The binder covers a mostly helical surface of a DUF5659 domain-containing protein from Desulfosarcina alkanivorans. Histidines, small nonpolar side chains and acidic groups line this site, with a strand alongside. The binder is a helical miniprotein of 87 residues.

Target sequence: MSVQSQRLETTDIYKSAVFLCNGGRLAGVRFKERKRGIVSFLIEGDGILQVDLDYRNGSAQVNALQLRHTLNHLRDVLFTRLREQGERKHGNRTGGHRSGQAY

Starting binder: SERERERERERERERIIRELRELWRELRRDPEASEKEALVAENLIIFVRIFLSGGNRRKARRYLRRELAETKSPRIRRKIRSILRRV

Predicted starting complex, target first:
């Protein structure tokens, strides 16, 4: 095993988008608190811990248009997951849960 | 001209993105689709917006071939093969 991707979980959608613009990929989505609708993004990639440090200290670099598009996409992912969760919570459907779904 | 070819590549990327978003929505609505299938589609959308716009065709094709080898989803495999013919 010569290379390992680093992994990070965060509820910060802006940080998530910065990771994805810097070569990260989305590994999943988890509900942290279902009642409050709090969702975390699971991100993996090489150098992701360095990107995390750069983000926290204000030195992370991103293309503005790529960031905009990535944020919009993550919002779509988030709202889709929240809508699906709301449908199960209200009992309107007993729709199948996806195989391999984190939640 | 080179400018016309670049505009056509941009239009093709936008068509690919629209197709990927439609596949993603289909996978999310389909109770038989796995979360892993949907995640691959979600990541492909990100990939096209970031890597294909950067102009590194060889790296982009290598990424797509790797994903094709790893995914078992027939719908995703067909989409990746379609993208490979267009990039």

All structures and outcomes here are computed predictions, plausible but untested by experiment. Each trial edits the running best, initially the starting binder.

## Trial 1: W24I

On the binder's first helix, W24 rests against target D76, V77 and T80. W24I presumably makes the design a poorer binder than the running best. Isoleucine finds no steady contact, and binder R21 loses its salt bridge to target D76. The smaller side chain probably cannot span the same surface.

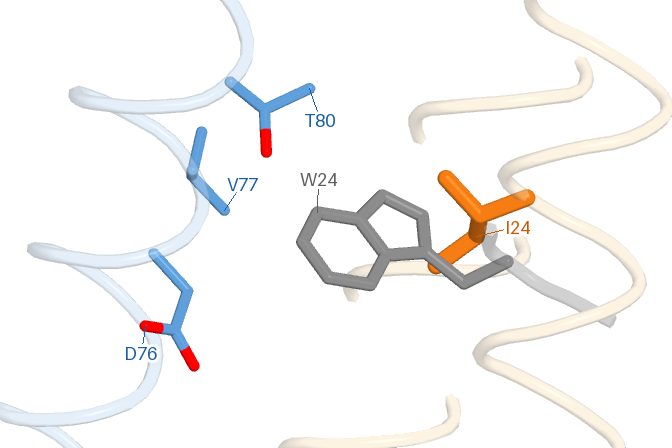
W24I beside target D76, V77 and T80, with the old side chain gray, the new one orange and target residues blue. Only one of the repeated predictions is pictured each time, with dashes for its possible hydrogen bonds; the text goes by what most predictions agree on, which may be fewer bonds.

## Trial 2: E35L

On the binder's second helix, E35 forms a salt bridge with target R81 and touches R98. Swapped in, E35L is predicted to impair binding severely. No reliable bound arrangement emerges, though removing a negative charge beside two arginines is a plausible cause.

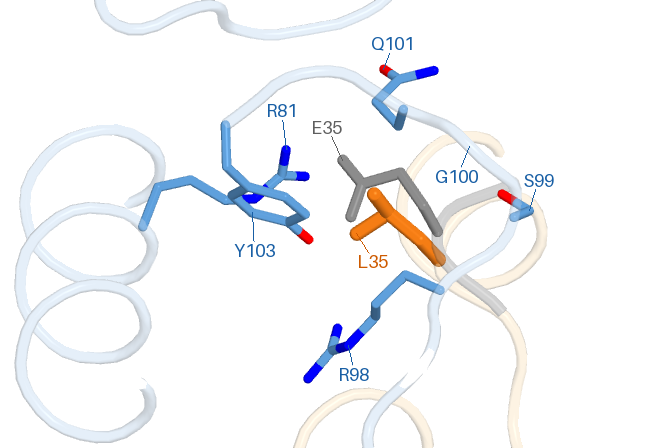
E35L near target R81 and R98.

## Trial 3: R49N

Farther along the second helix, binder R49 lies against target H69 and hydrogen-bonds to it. The computed verdict on R49N is favorable, and the edit is kept. Asparagine still touches H69, but the hydrogen bond disappears, as does a salt bridge from binder E67 to target R25. These contacts do not explain the gain.

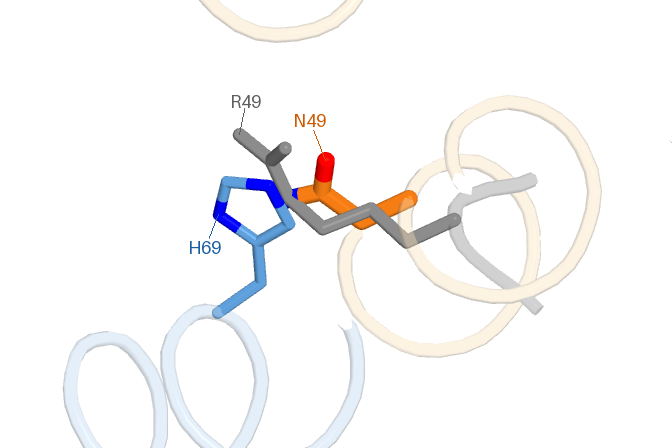
R49N beside target H69.

## Trial 4: S34I and E35A

Binder loop residue S34 has no steady target contact, and E35 now only grazes target R81. Together, S34I and E35A presumably leave binding far weaker. Neither new residue engages the target, and binder F47 leaves target R25. Losing the acid may matter, but the two effects cannot be separated.

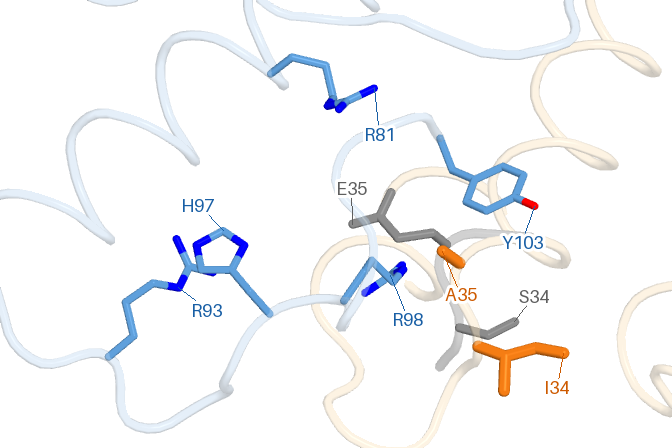
S34I and E35A near target R81 and R98.

## Trial 5: E35Q and E42V

Binder E35 skims target R81, while E42, in the same helix, salt-bridges to R81, touches V77 and has a backbone hydrogen bond with H73. Introducing E35Q and E42V sharply impairs modelled binding. Glutamine hydrogen-bonds to target Q101 and Y103, and valine retains only V77. Removing both acids near R81 may outweigh the new bonds.

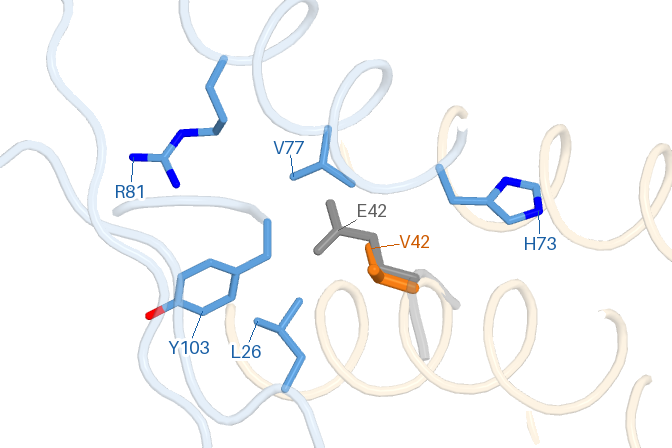
E42V among target H73, V77 and R81.

## Trial 6: L39H

From the binder's second helix, L39 sits against the target strand at L26, A27 and G28. The prediction for L39H is strongly unfavorable. The binder can no longer be placed with confidence, perhaps because a polar ring fits this largely nonpolar patch badly.

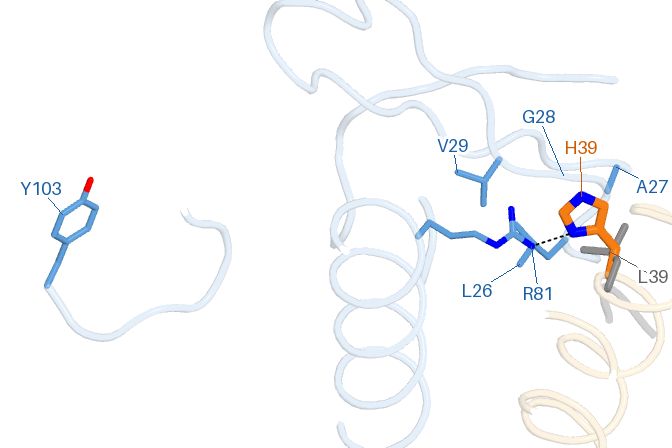
L39H beside target L26, A27 and G28.

## Trial 7: L39V

L39V shortens the same strand-covering leucine while keeping it nonpolar. The result is presumably inferior to the running best. Valine only brushes target L26, A27, G28 and R81, suggesting that this position needs reach as well as hydrophobicity.

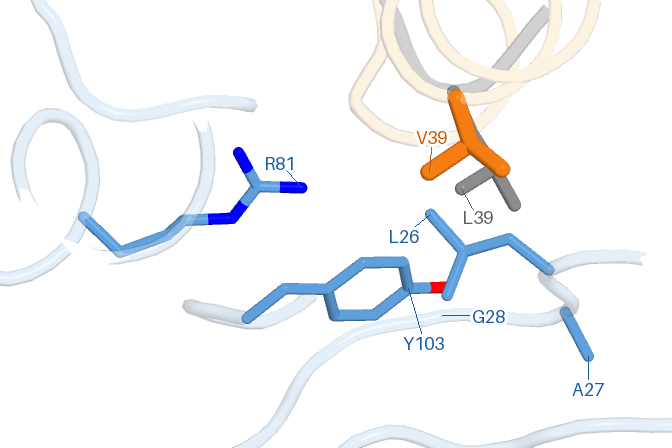
L39V beside target L26, A27 and G28.

## Trial 8: E35L

E35L returns, now in a binder that carries N49 and whose E35 scarcely reaches target R81. The change is expected to weaken binding. Leucine settles against target Y103, which apparently does not make up for the lost acid.

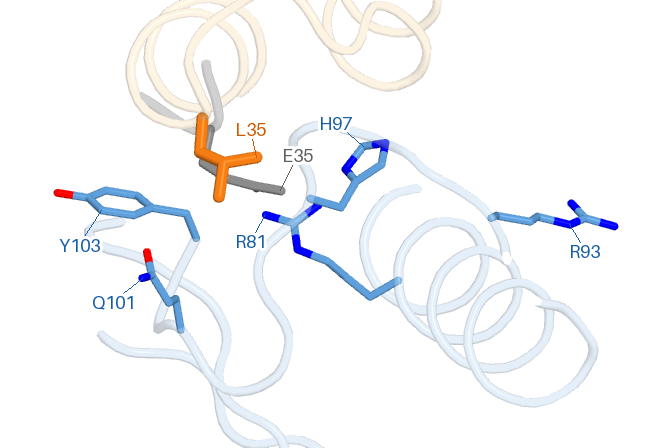
E35L near target R81 and Y103.

## Trial 9: E37P and E42K

Binder E37 has no steady target partner, whereas E42 meets target H73, V77 and R81. For E37P with E42K, the computed call is strongly unfavorable. No dependable complex emerges. Proline could disrupt the second helix and lysine could repel R81, but neither is tested alone.

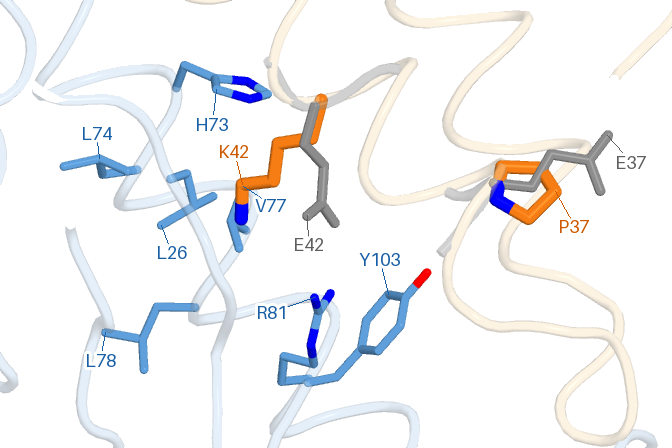
E37P and E42K laid onto the earlier design's pose, near target H73, V77 and R81.

## Trial 10: L39Y and F47W

Both binder positions face the target strand, L39 at L26 through G28 and F47 at R25. L39Y and F47W presumably make binding far inferior. The binder's placement becomes uncertain, and either enlarged side chain might crowd the strand.

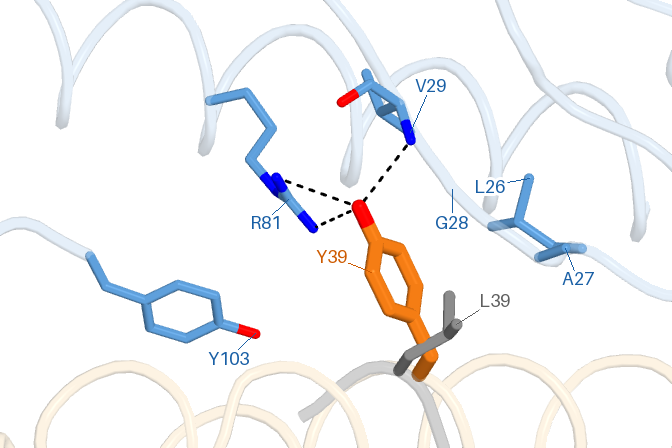
L39Y beside target L26, A27 and G28.

## Trial 11: E42S

E42S trims the binder glutamate that contacts target H73, V77 and R81. The change boosts predicted binding and is carried forward. Serine gives up the salt bridge but nestles against H73 and hydrogen-bonds to it, and binder W24 now reaches H73 too. A small polar residue probably lets both helices fit around this histidine.

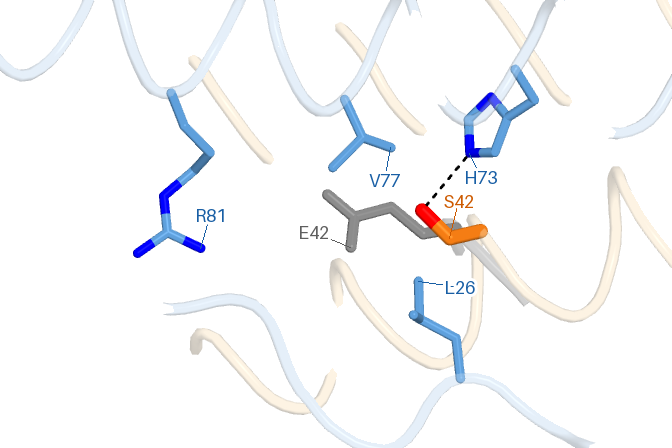
E42S among target H73, V77 and R81.

## Trial 12: R28Q and E35L

On the binder's first helix, R28 touches target T80 and salt-bridges to E84, but lies near the like-charged R81. Binder E35 now pairs with R81 again. The forecast for R28Q with E35L is unfavorable. The binder shifts, with glutamine keeping only T80 and leucine grazing target A102 and Y103. Two lost salt bridges may outweigh any relief from repulsion.

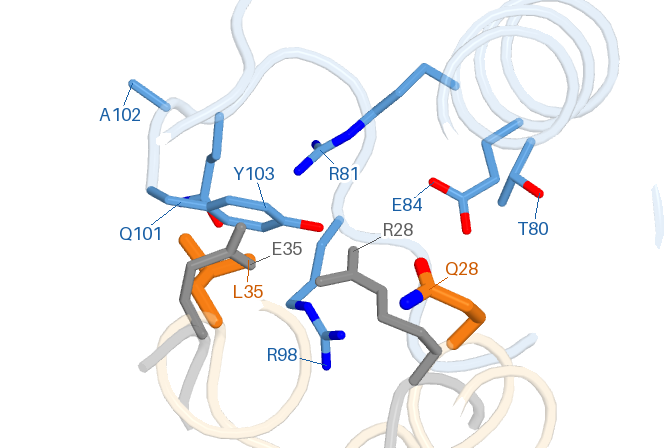
R28Q and E35L near target T80, R81 and E84.

## Trial 13: W24H and G54H

Binder W24 covers target H73, D76, V77 and T80, while G54, on the second helix, hardly reaches target Q66. W24H and G54H presumably yield a far weaker binder. H24 trades that patch for a hydrogen bond to target Y103, and H54 meets target N63, L65 and Q66. Losing tryptophan is a likely cause, though G54H may contribute.

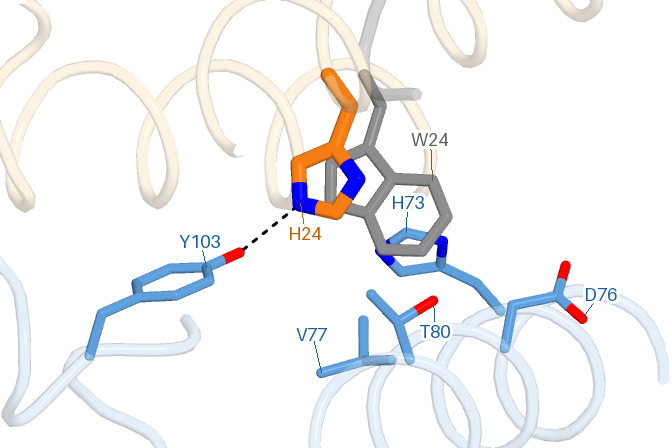
W24H near target H73, V77 and Y103.

## Trial 14: W24F

W24F puts a smaller aromatic ring over the same four target residues. Swapped into the running best, it lowers predicted affinity. Phenylalanine keeps H73 and V77 but misses D76 and T80, so the breadth of tryptophan's double ring seems to matter.

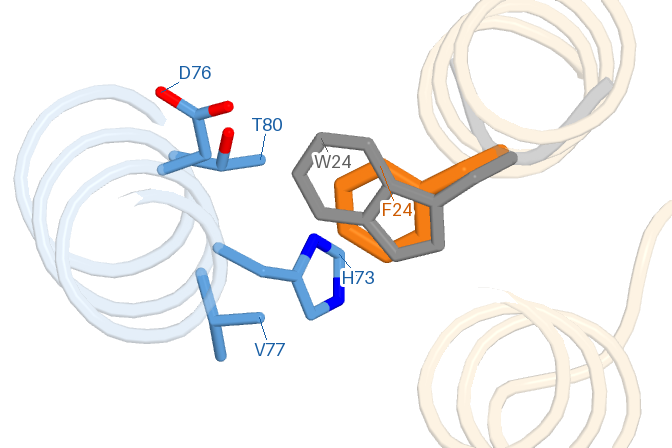
W24F beside target H73, D76, V77 and T80.

## Trial 15: I50R

On the second helix, binder I50 touches target C21 and Q66, with a backbone hydrogen bond to the latter. The computed call on I50R is neutral, so I50 stays. Arginine hydrogen-bonds to the backbone of target L20 and G24, and the binder shifts, gaining first-helix contacts with target H69 and D76. Lost packing at target G28 and H73 may cancel these gains.

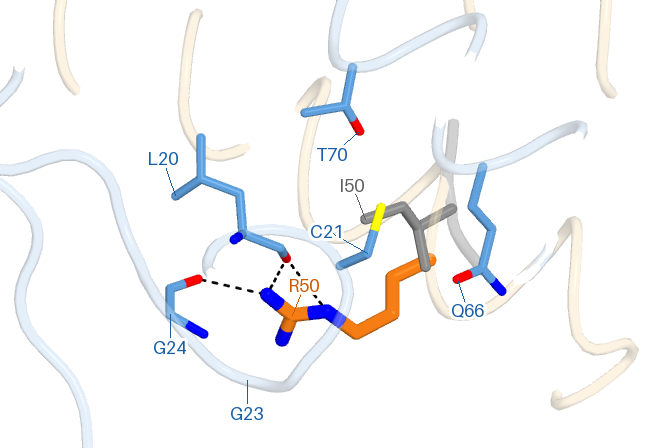
I50R near target L20, G24 and Q66.

## Trial 16: N49R and I50M

Binder N49 leans on target H69, and I50 on C21 and Q66. N49R with I50M presumably binds on par with the running best, and neither is kept. Both retain their packing partners, although the backbone hydrogen bond to Q66 goes. The contacts leave unclear why restoring arginine carries no net cost here.

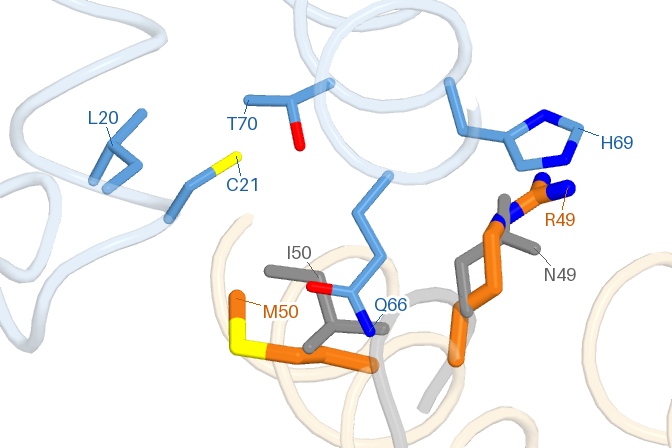
N49R and I50M beside target C21, Q66 and H69.

## Trial 17: N43Q

From the second helix, binder N43 hydrogen-bonds to the backbone of target L26. Lengthening it by one carbon, N43Q greatly impairs modelled binding. Glutamine still touches L26 but loses the bond, probably because its amide no longer lines up with the strand.

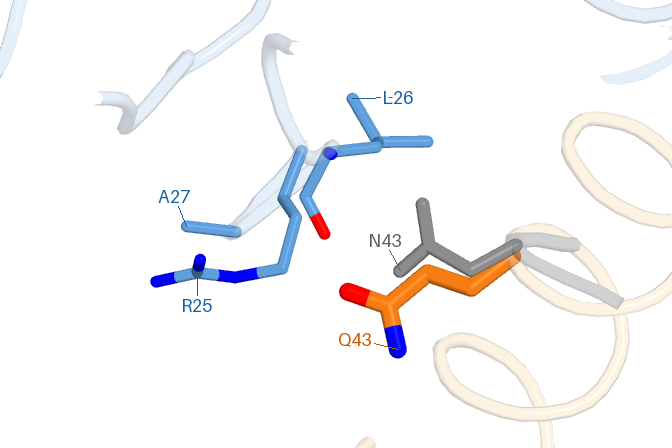
N43Q beside target R25, L26 and A27.

## Trial 18: I50R and S53T

Binder I50 contacts target C21 and Q66, while S53, a turn along, just brushes target L65 and Q66. The prediction for I50R with S53T is favorable, and both are kept. Arginine again bonds to the backbone of target L20 and G24 as the binder shifts, and threonine rests against L65 and Q66. Since I50R alone is neutral, threonine's extra methyl group likely tips the balance, at least alongside arginine.

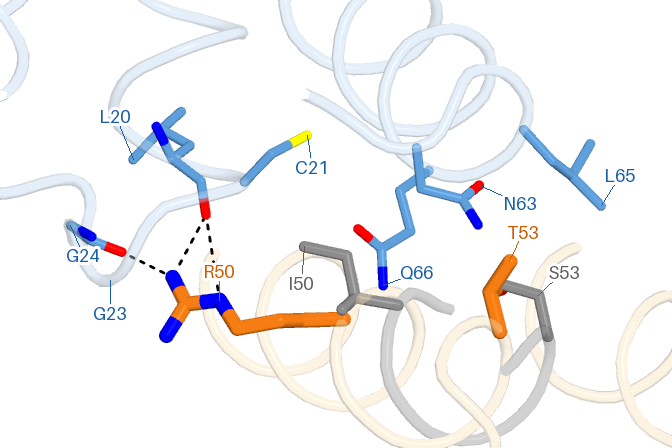
I50R and S53T near target L20, G24, L65 and Q66.

## The resulting design

The overall best carries E42S, R49N, I50R and S53T, and is predicted to bind far better than the starting binder.

Final sequence: SERERERERERERERIIRELRELWRELRRDPEASEKEALVASNLIIFVNRFLTGGNRRKARRYLRRELAETKSPRIRRKIRSILRRV

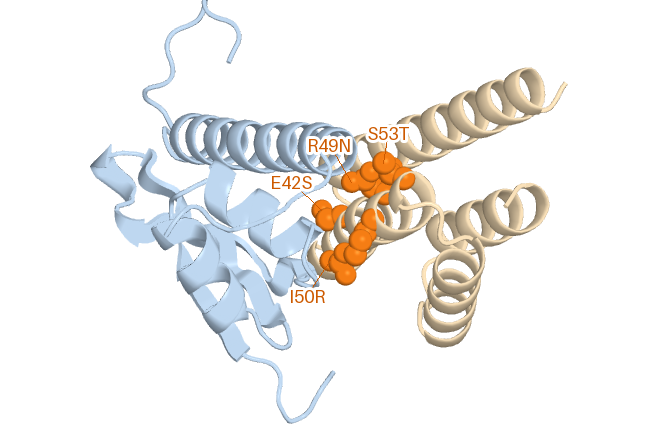
The final complex, with the target pale blue, the binder pale orange and side chains that differ from the start as orange spheres.

The predictions favor a binder that grips both the target's helical face and its strand. The helical face suits a broad tryptophan at binder position 24 and a small hydrogen-bonding serine at 42, both against target H73. Binder arginines 21, 25 and 28 complement target D76 and E84. Along the strand, fit appears exacting, with leucine preferred at binder position 39 and asparagine at 43. Around target Q66, the favored binder combination is N49, R50 and T53.

The same predictions argue against shrinking binder W24, shortening L39 or replacing it with a ring, and lengthening N43. They also favor keeping E35: it has no steady contact in the final complex, yet every variant that replaces it fares worse.